# Editing a minibinder against Cmr5

The target is Cmr5, a CRISPR type III-B/RAMP module-associated protein from Thermoproteaceae.

Target sequence: MKEVATAIECTKAIEELIDNPDIRKKYAQRARSLHTHIFSLGAAHVVSITAARSSRNAVETGLQLDDCRQVVERIKATSLGPEEKSYALYGAVLLYALRKLGYLQSTTLADALLELIGAASDTMAYRQADWLKRLAEAYFK

Starting binder, 82 residues: SLTFDDLEALGDEAARELDELRRKGLVKDERLYQTAVALVERYRAKVKQFKKENGGKISDEDRELFAAIIEFIFSLIEELKQ

The two are predicted to dock like this:
Amino acid sequence: MKEVATAIECTKAIEELIDNPDIRKKYAQRARSLHTHIFSLGAAHVVSITAARSSRNAVETGLQLDDCRQVVERIKATSLGPEEKSYALYGAVLLYALRKLGYLQSTTLADALLELIGAASDTMAYRQADWLKRLAEAYFK
Amino acid sequence: SLTFDDLEALGDEAARELDELRRKGLVKDERLYQTAVALVERYRAKVKQFKKENGGKISDEDRELFAAIIEFIFSLIEELKQ
């Protein structure tokens, strides 16, 4: 499974399922800013930020579902506000991609955060986040 | 508003609360405990690094990021206490 193919899957799911353009724009803002913070803070802390600014359960869905469309549908269906949904989408989508690529084995947020601590995990998360950023910029101008 | 010294103090408090739970035999979820410990250790190291790199002066953006991280960490600690 290729890094770019997974990022396309998730970005298309957001485009197709998230009708609210405010949420789409905020997601693109998350993809731009949090990509940089993976470098400076590490992937585990960036994911922690997305959970703190949304909900643990919403972010955790990225570890628990078989395709990214299902992840986006679950987050769309929450009672979270638009800003919270943008954080949840980013955190969940990043976790989904890392698990699908084989870099995370866990289905719970706590376990996945422990797996994310380390330089190798930061490098892989940074590469995937770069694709998410590029696609968000292309899709949600 | 929160300074690097305040953020360091919060990280130290989180570490002390985790140590107390372990010492009193109150850790019921070992994986959650290990995650919280690892996040606190990383947070404390990053706060010190940013403080050094920025001459002790914190930007509004960095303040908000570290505040979100330590907030999440304390939420894990509160879960451990239940």
């Amino acid at each position: 499974m290729k890094e770019v193919a997974t990022a396309i899957e998730c970005t298309k799911a957001i485009e197709e399922l998230i009708d609210n353009p405010d949420i789409r724009k905020k997601y693109a803002q998350r993809a731009r800013s949090l990509h940089t913070h993976i470098f400076s803070l590490g992937a585990a802390h960036v994911v922690s930020i997305t959970a703190a600014r949304s909900s643990r359960n919403a972010v955790e869905t990225g570890l628990q579902l078989d395709d990214c469309r299902q992840v986006v549908e679950r987050i769309k269906a929450t009672s979270l506000g638009p800003e919270e949904k943008s954080y949840a989408l980013y955190g969940a989508v990043l976790l989904y991609a890392l698990r699908k690529l084989g870099y995370l084995q866990s289905t719970t947020l706590a376990d996945a955060l422990l797996e994310l601590i380390g330089a190798a995990s930061d490098t892989m998360a940074y590469r995937q986040a770069d694709w998410l950023k590029r696609l968000a910029e292309a899709y949600f101008k | 508003s929160l300074t690097f010294d305040d953020l360091e103090a919060l990280g130290d408090e989180a570490a002390r609360e985790l140590d107390e739970l372990r010492r009193k035999g109150l850790v019921k979820d070992e994986r959650l405990y290990q995650t919280a410990v690892a996040l606190v250790e990383r947070y404390r190291a990053k706060v010190k690094q940013f403080k050094k790199e920025n001459g002790g002066k914190i930007s509004d953006e960095d303040r908000e990021l570290f505040a979100a991280i330590i907030e999440f960490i304390f939420s894990l600690i509160e879960e451990l206490k239940q």

The site is mostly helical. Target Leu41, His45 and Ile49 offer a packing surface, with charged Arg56, Asp111 and Asp122 nearby, and the binder meets them with helices 2 and 3. All structures and outcomes here are computed predictions, not laboratory measurements. Each candidate is built on the current lead, the best design so far.

## Arg42Gln/Ile69Ser

With Arg42Gln/Ile69Ser, predicted binding goes down. On helix 2, binder Gln42 trades a salt bridge to target Asp122 for a hydrogen bond to target His45. On helix 3, the small, polar Ser69 hardly reaches target His45 and Ile49, probably leaving a gap where isoleucine sat.

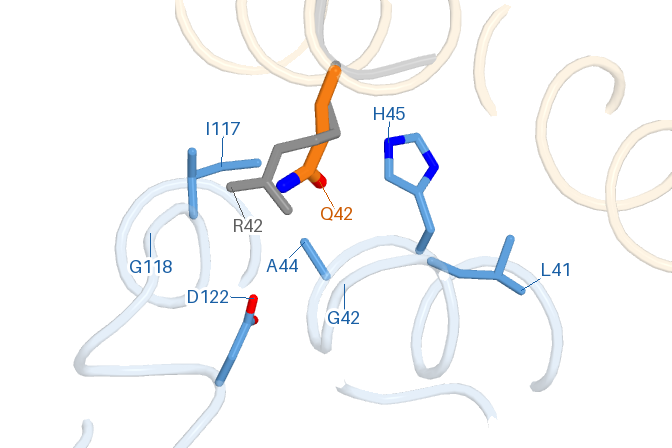
Arg42Gln near target His45 and Asp122, with the old side chain gray, the new one orange and target residues blue. In every panel, a dashed line is a polar contact in that particular model; the description keeps to bonds found in a majority of the models.

## Gln34Glu/Ile69Ala

Gln34Glu/Ile69Ala is modelled as a compromised binder. Binder Glu34, on helix 2, settles against target Leu114, but Ala69 gives up most contact with target His45 and Ile49. Alanine is nonpolar, so lost bulk at position 69 may explain both setbacks.

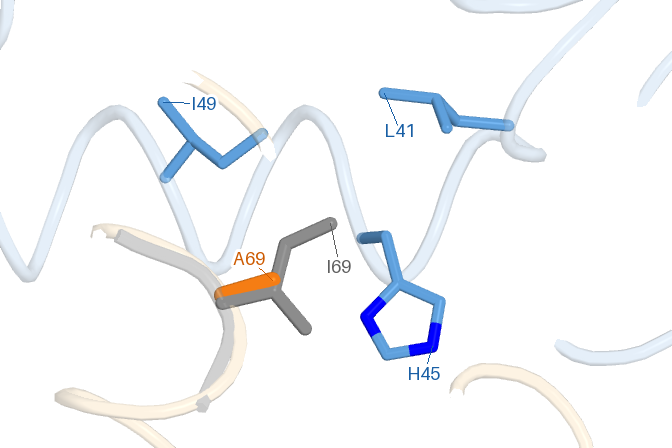
Ile69Ala beside target Leu41, His45 and Ile49.

## Leu39Tyr/Glu61Arg

Relative to the current lead, Leu39Tyr/Glu61Arg is predicted to bind far worse. In the lead, binder Leu39 rests on target His45 and binder Glu61 hydrogen-bonds to target His37. The candidate cannot be placed reliably, so crowding by tyrosine and harm from the charge reversal remain conjectures.

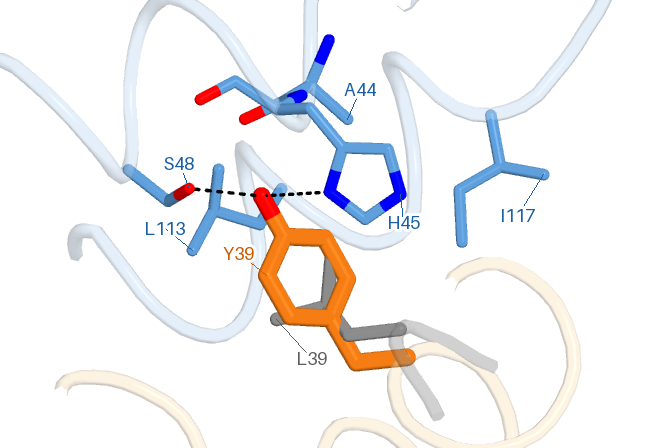
Leu39Tyr near target His45, Leu113 and Ile117.

## Tyr43Phe/Phe50Met/Gly55Gln/Asp60Glu

Carrying Tyr43Phe/Phe50Met/Gly55Gln/Asp60Glu, the binder is expected to be weaker. Binder Phe50 covers target loop residues Ser40 and Leu41, whereas methionine only grazes the latter, suggesting that the flat ring fits better. Binder position 43 keeps its backbone hydrogen bond to target His45, and positions 55 and 60 make no lasting contact.

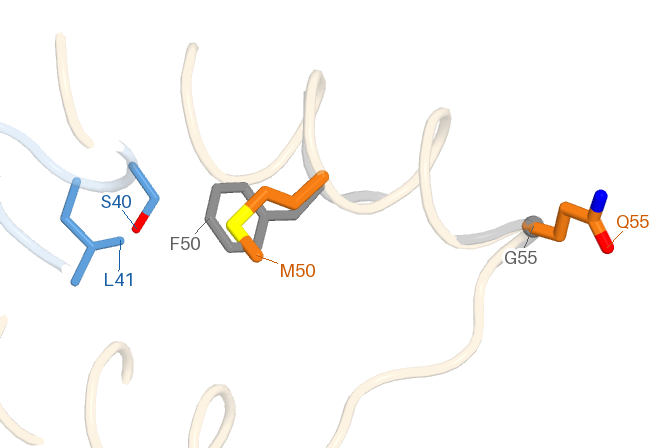
Phe50Met/Gly55Gln with target Ser40 and Leu41.

## Gln34Glu/Lys46Asn

With Gln34Glu/Lys46Asn, predicted binding goes up, and both edits are carried forward. On helix 2, binder Lys46 hydrogen-bonds to the backbone of target Ser40; asparagine instead bonds to target His45 and the Leu41 backbone. Its short amide, both donor and acceptor, plausibly suits this spot. Binder Glu34 also leans on target Leu114, so neither edit earns sole credit.

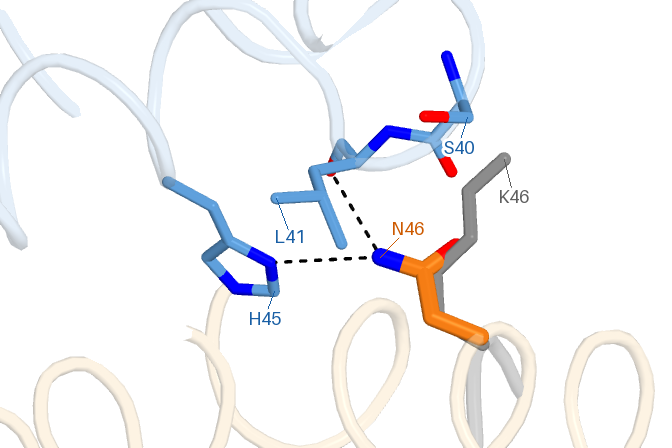
Lys46Asn beside target Ser40, Leu41 and His45.

## Glu34Phe/Asn46Phe/Leu65Ser

Glu34Phe/Asn46Phe/Leu65Ser is modelled as a severely compromised binder. Binder Phe46 lies against the target loop but cannot make asparagine's hydrogen bonds. Ser65, on helix 3, largely abandons target His37, Leu41 and Ile49, and binder Phe34 only brushes target Leu114. Polar and nonpolar losses probably add up.

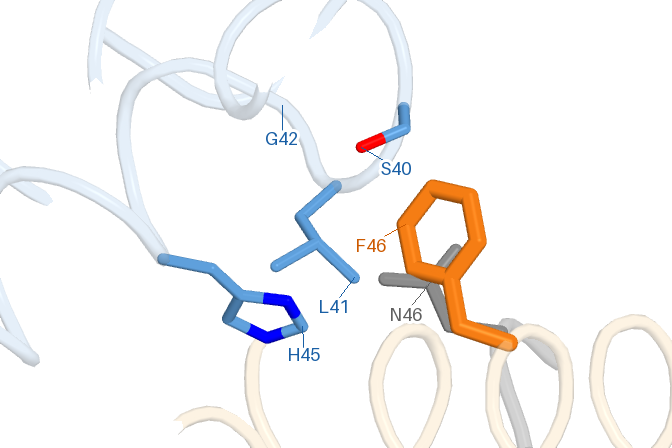
Asn46Phe beside target Ser40, Leu41 and His45.

## Tyr43Phe/Gln49Arg/Gly55Gln/Ala67Lys

Relative to the current lead, Tyr43Phe/Gln49Arg/Gly55Gln/Ala67Lys is predicted to bind better, and all four edits are kept. The long Arg49 on binder helix 2 adds a hydrogen bond to the backbone of target Ser40, where glutamine had no stable contact. The other new residues touch the target little or not at all, making this bond a plausible but unproven cause.

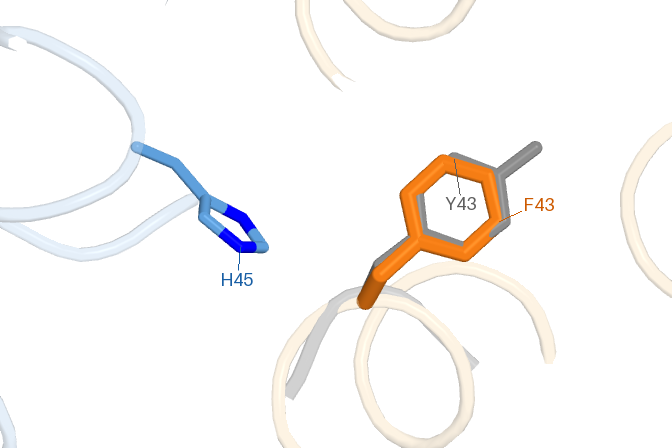
Tyr43Phe near target His45.

## Arg31Ser/Arg42Asn/Asn46His/Phe50Tyr

Carrying Arg31Ser/Arg42Asn/Asn46His/Phe50Tyr, the binder is expected to be weaker. Replacing the arginines removes salt bridges to target Asp111 and Asp122, although both new residues form hydrogen bonds. Binder His46 loses the bond to target His45, and Tyr50 leaves the target loop. Any of these losses could contribute.

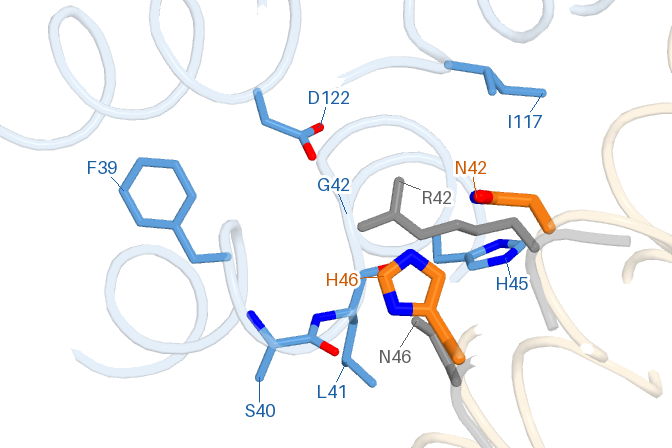
Asn46His/Arg42Asn near target Leu41, His45 and Asp122.

## Glu34Asp/Leu39Gly/Ala68Ile

With Glu34Asp/Leu39Gly/Ala68Ile, predicted binding goes down. Binder Asp34 and Gly39 preserve their positions' contacts, and Ile68 additionally reaches target Arg53. However, hydrogen bonds from binder Asn46 to target His45 and binder Glu64 to target Arg53 disappear. Flexible glycine may loosen helix 2.

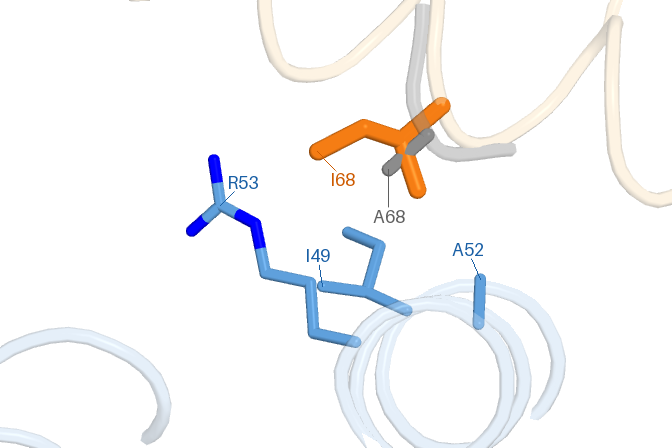
Ala68Ile beside target Ile49, Ala52 and Arg53.

## Leu7Phe/Glu34Lys

Leu7Phe/Glu34Lys is modelled as roughly equivalent to the current lead and is not retained. Binder position 7, on helix 1, stays off the interface. Lys34 reverses a binder charge and loosens contact with target Leu114, suggesting that this contact matters little.

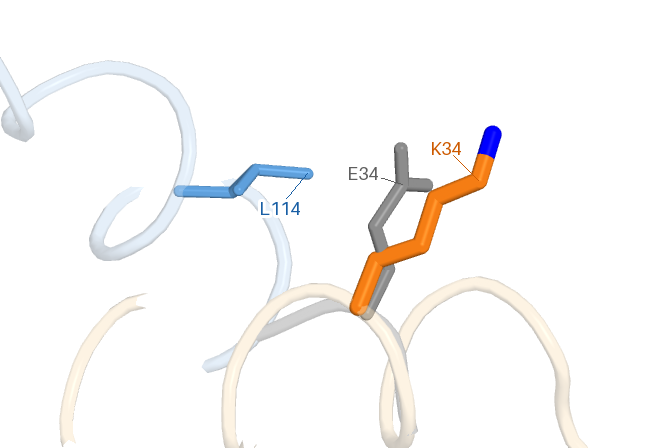
Glu34Lys near target Leu114.

## Phe4Tyr/Leu7Phe/Glu13Arg

Relative to the current lead, Phe4Tyr/Leu7Phe/Glu13Arg is predicted to bind better, and it becomes the new lead. These helix 1 positions make no persistent target contact before or after, although binder Phe43 now rests on target His45. An effect on the binder's own fold is possible, but the contacts do not explain the gain.

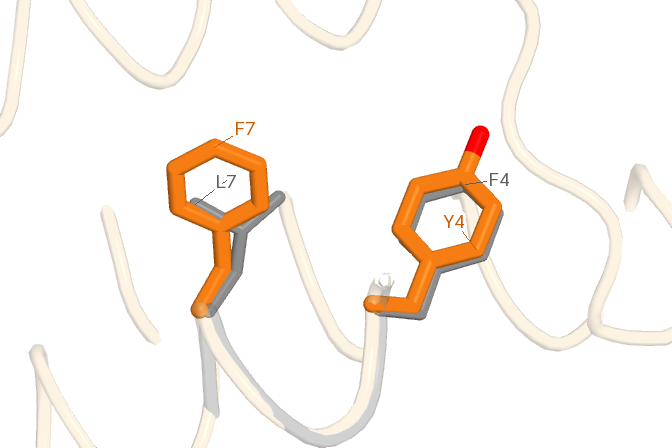
Phe4Tyr/Leu7Phe, with no target residue close enough to draw.

## Glu34Lys/Asn46Lys/Phe50Met/Lys67Glu

Carrying Glu34Lys/Asn46Lys/Phe50Met/Lys67Glu, the binder is expected to be weaker. Binder Lys46 swaps hydrogen bonds with target Leu41 and His45 for one to the Ser40 backbone, which binder Arg49 releases. Met50 only skims the target loop. These losses apparently outweigh binder Lys34 meeting target Leu114 and binder Glu67 brushing target Arg53.

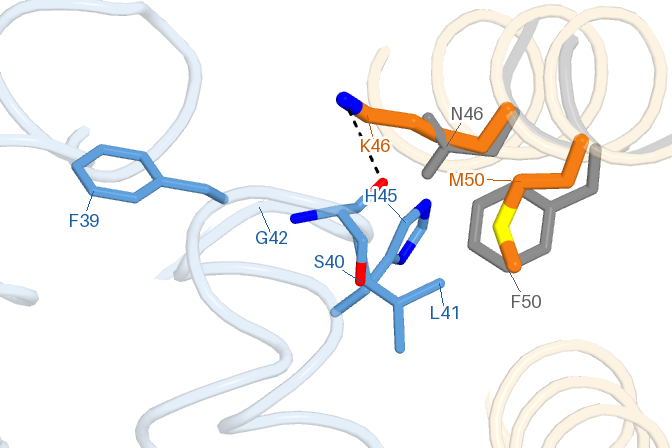
Asn46Lys/Phe50Met beside target Ser40, Leu41 and His45.

## Arg42Ser/Leu65Trp/Ala68Ile

With Arg42Ser/Leu65Trp/Ala68Ile, predicted binding stays about level, and the lead is unchanged. Binder Ser42 loses the salt bridge to target Asp122. The larger Trp65 reaches target Leu34 and hydrogen-bonds to target His37, while Ile68 extends to target Arg53. Gains on helix 3 may offset the lost charge pair.

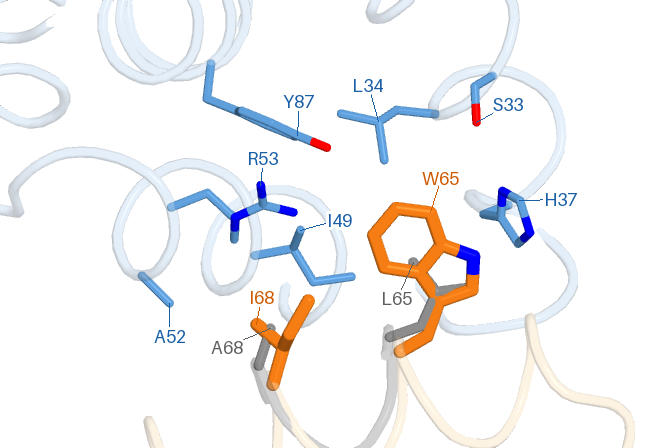
Leu65Trp/Ala68Ile near target Leu34, His37, Ile49 and Arg53.

## Arg42Tyr/Phe66Val

Arg42Tyr/Phe66Val is modelled as a badly compromised binder. Binder Tyr42 covers more of the target but replaces the salt bridge to target Asp122 with a hydrogen bond. The smaller Val66, on helix 3, loses target Leu41, and binder Asn46 stops packing there too. Uncovering this leucine is probably costly.

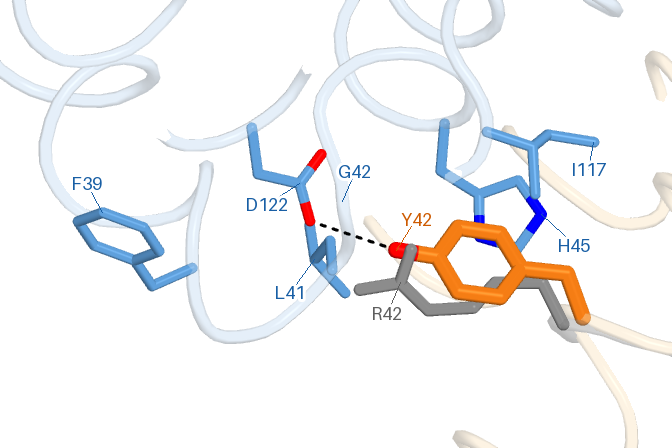
Arg42Tyr near target His45, Ile117 and Asp122.

## Ala38Arg/Glu61Tyr/Phe66Ala/Ala68Gln

Relative to the current lead, Ala38Arg/Glu61Tyr/Phe66Ala/Ala68Gln is predicted to bind worse. Binder Arg38 and Tyr61 maintain contact with target Ile117 and His37, respectively, and Gln68 adds a hydrogen bond to target Arg53. Yet binder Ala66 and Leu65 both lose target Leu41, again suggesting that it needs nonpolar cover.

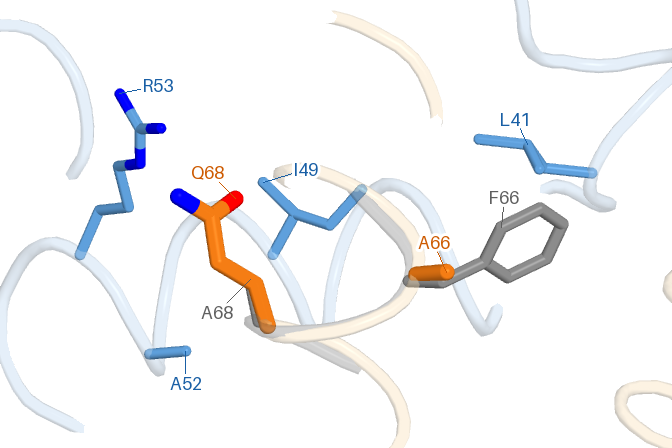
Ala68Gln/Phe66Ala near target Leu41, Ile49 and Arg53.

## Leu39Val/Phe43Ile/Glu61Asp/Ile69Val

Carrying Leu39Val/Phe43Ile/Glu61Asp/Ile69Val, the binder is expected to be far weaker. Binder Asp61 no longer reaches target His37, and Val69 loses target Leu41, probably because each is one carbon shorter. Binder Val39 and Ile43 contact target Ile117 and His45, respectively, but their β-branched side chains may destabilize helix 2.

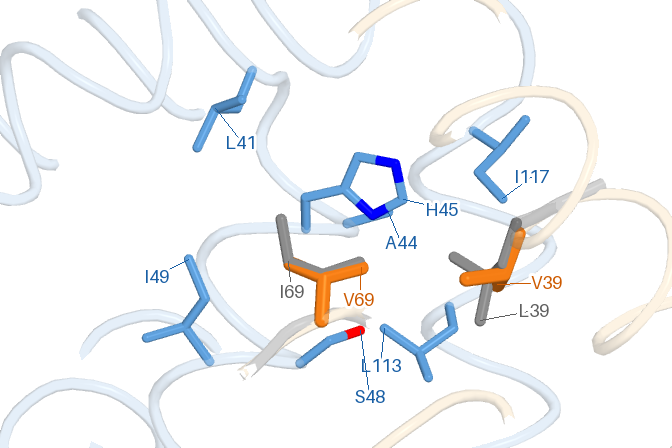
Ile69Val/Leu39Val near target Leu41, His45, Ile49 and Ile117.

## Thr35Met/Arg42Lys/Phe50Leu

With Thr35Met/Arg42Lys/Phe50Leu, predicted binding drops sharply. Binder Met35, on helix 2, gains nonpolar contacts but loses threonine's hydrogen bond to the backbone of target Ala110. Lys42, though still positive, misses target Asp122, and Leu50 scarcely meets the target loop. Weakening three points along one helix may explain the large effect.

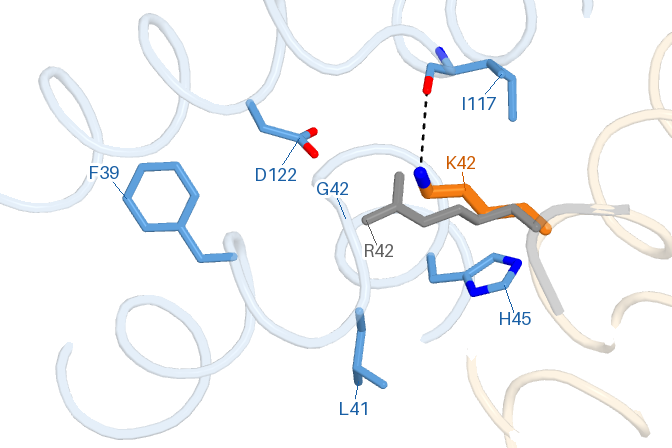
Arg42Lys near target His45 and Asp122.

## Leu39Ala/Phe43Arg/Phe72Asn

Leu39Ala/Phe43Arg/Phe72Asn is modelled as a severely compromised binder. In the current lead, binder Leu39 and Phe43 adjoin target His45, while Phe72 on helix 3 nestles among target Ser48, Ala51, Arg56, Leu109 and Leu113. A small, polar asparagine would presumably fill that pocket poorly, but no reliable bound arrangement emerges to show it.

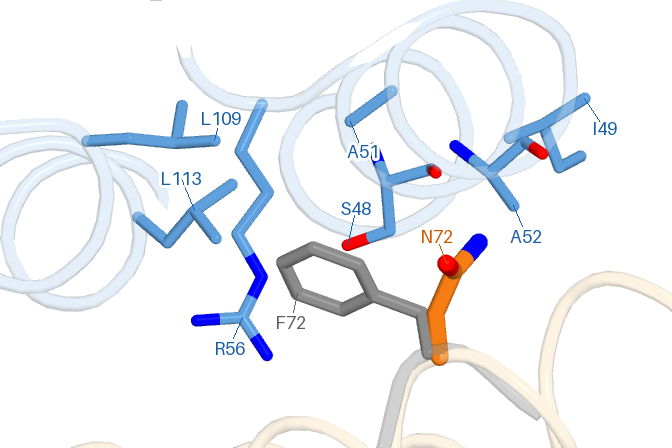
Phe72Asn laid onto the earlier design's pose, near target Ser48, Arg56, Leu109 and Leu113.

## The final design and what Cmr5 favors

The best design carries Phe4Tyr/Leu7Phe/Glu13Arg/Gln34Glu/Tyr43Phe/Lys46Asn/Gln49Arg/Gly55Gln/Ala67Lys. It is predicted to bind far better than the start, with a confidently modelled interface.

Final sequence: SLTYDDFEALGDRAARELDELRRKGLVKDERLYETAVALVERFRANVKRFKKENQGKISDEDRELFKAIIEFIFSLIEELKQ

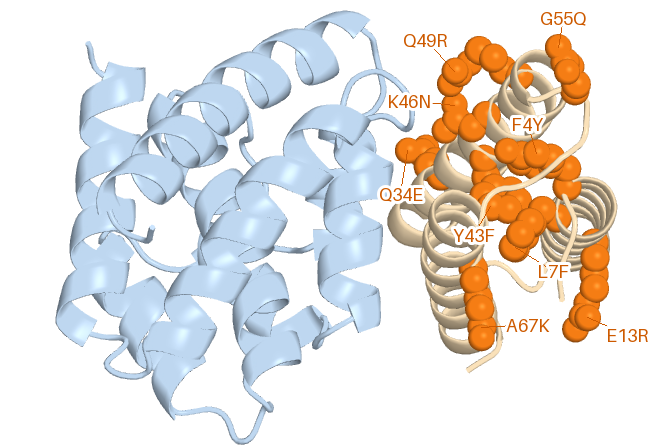
The final complex, with the target pale blue, the binder pale orange and side chains that differ from the start as orange spheres.

The predictions favor bulky nonpolar cover around target Leu41 and Ile49, supplied by binder Phe50, Leu65, Phe66 and Ile69, with the ring of Phe72 in the neighboring pocket. They also favor polar side chains of suitable reach on the binder: Asn46 and Arg49 for the target loop backbone, Thr35 for target Ala110 and Glu61 for target His37. Binder Arg31, Arg42 and Glu79 pair with target Asp111, Asp122 and Arg56, respectively, although losing Arg42 is tolerated alongside larger residues at 65 and 68.

Because the edits come in groups, these preferences are inferences. The predictions argue against shrinking binder positions 65, 66, 69 or 72, against replacing Leu39, Asn46, Phe50 or Glu61, and against uncovering target Leu41 in exchange for contacts elsewhere.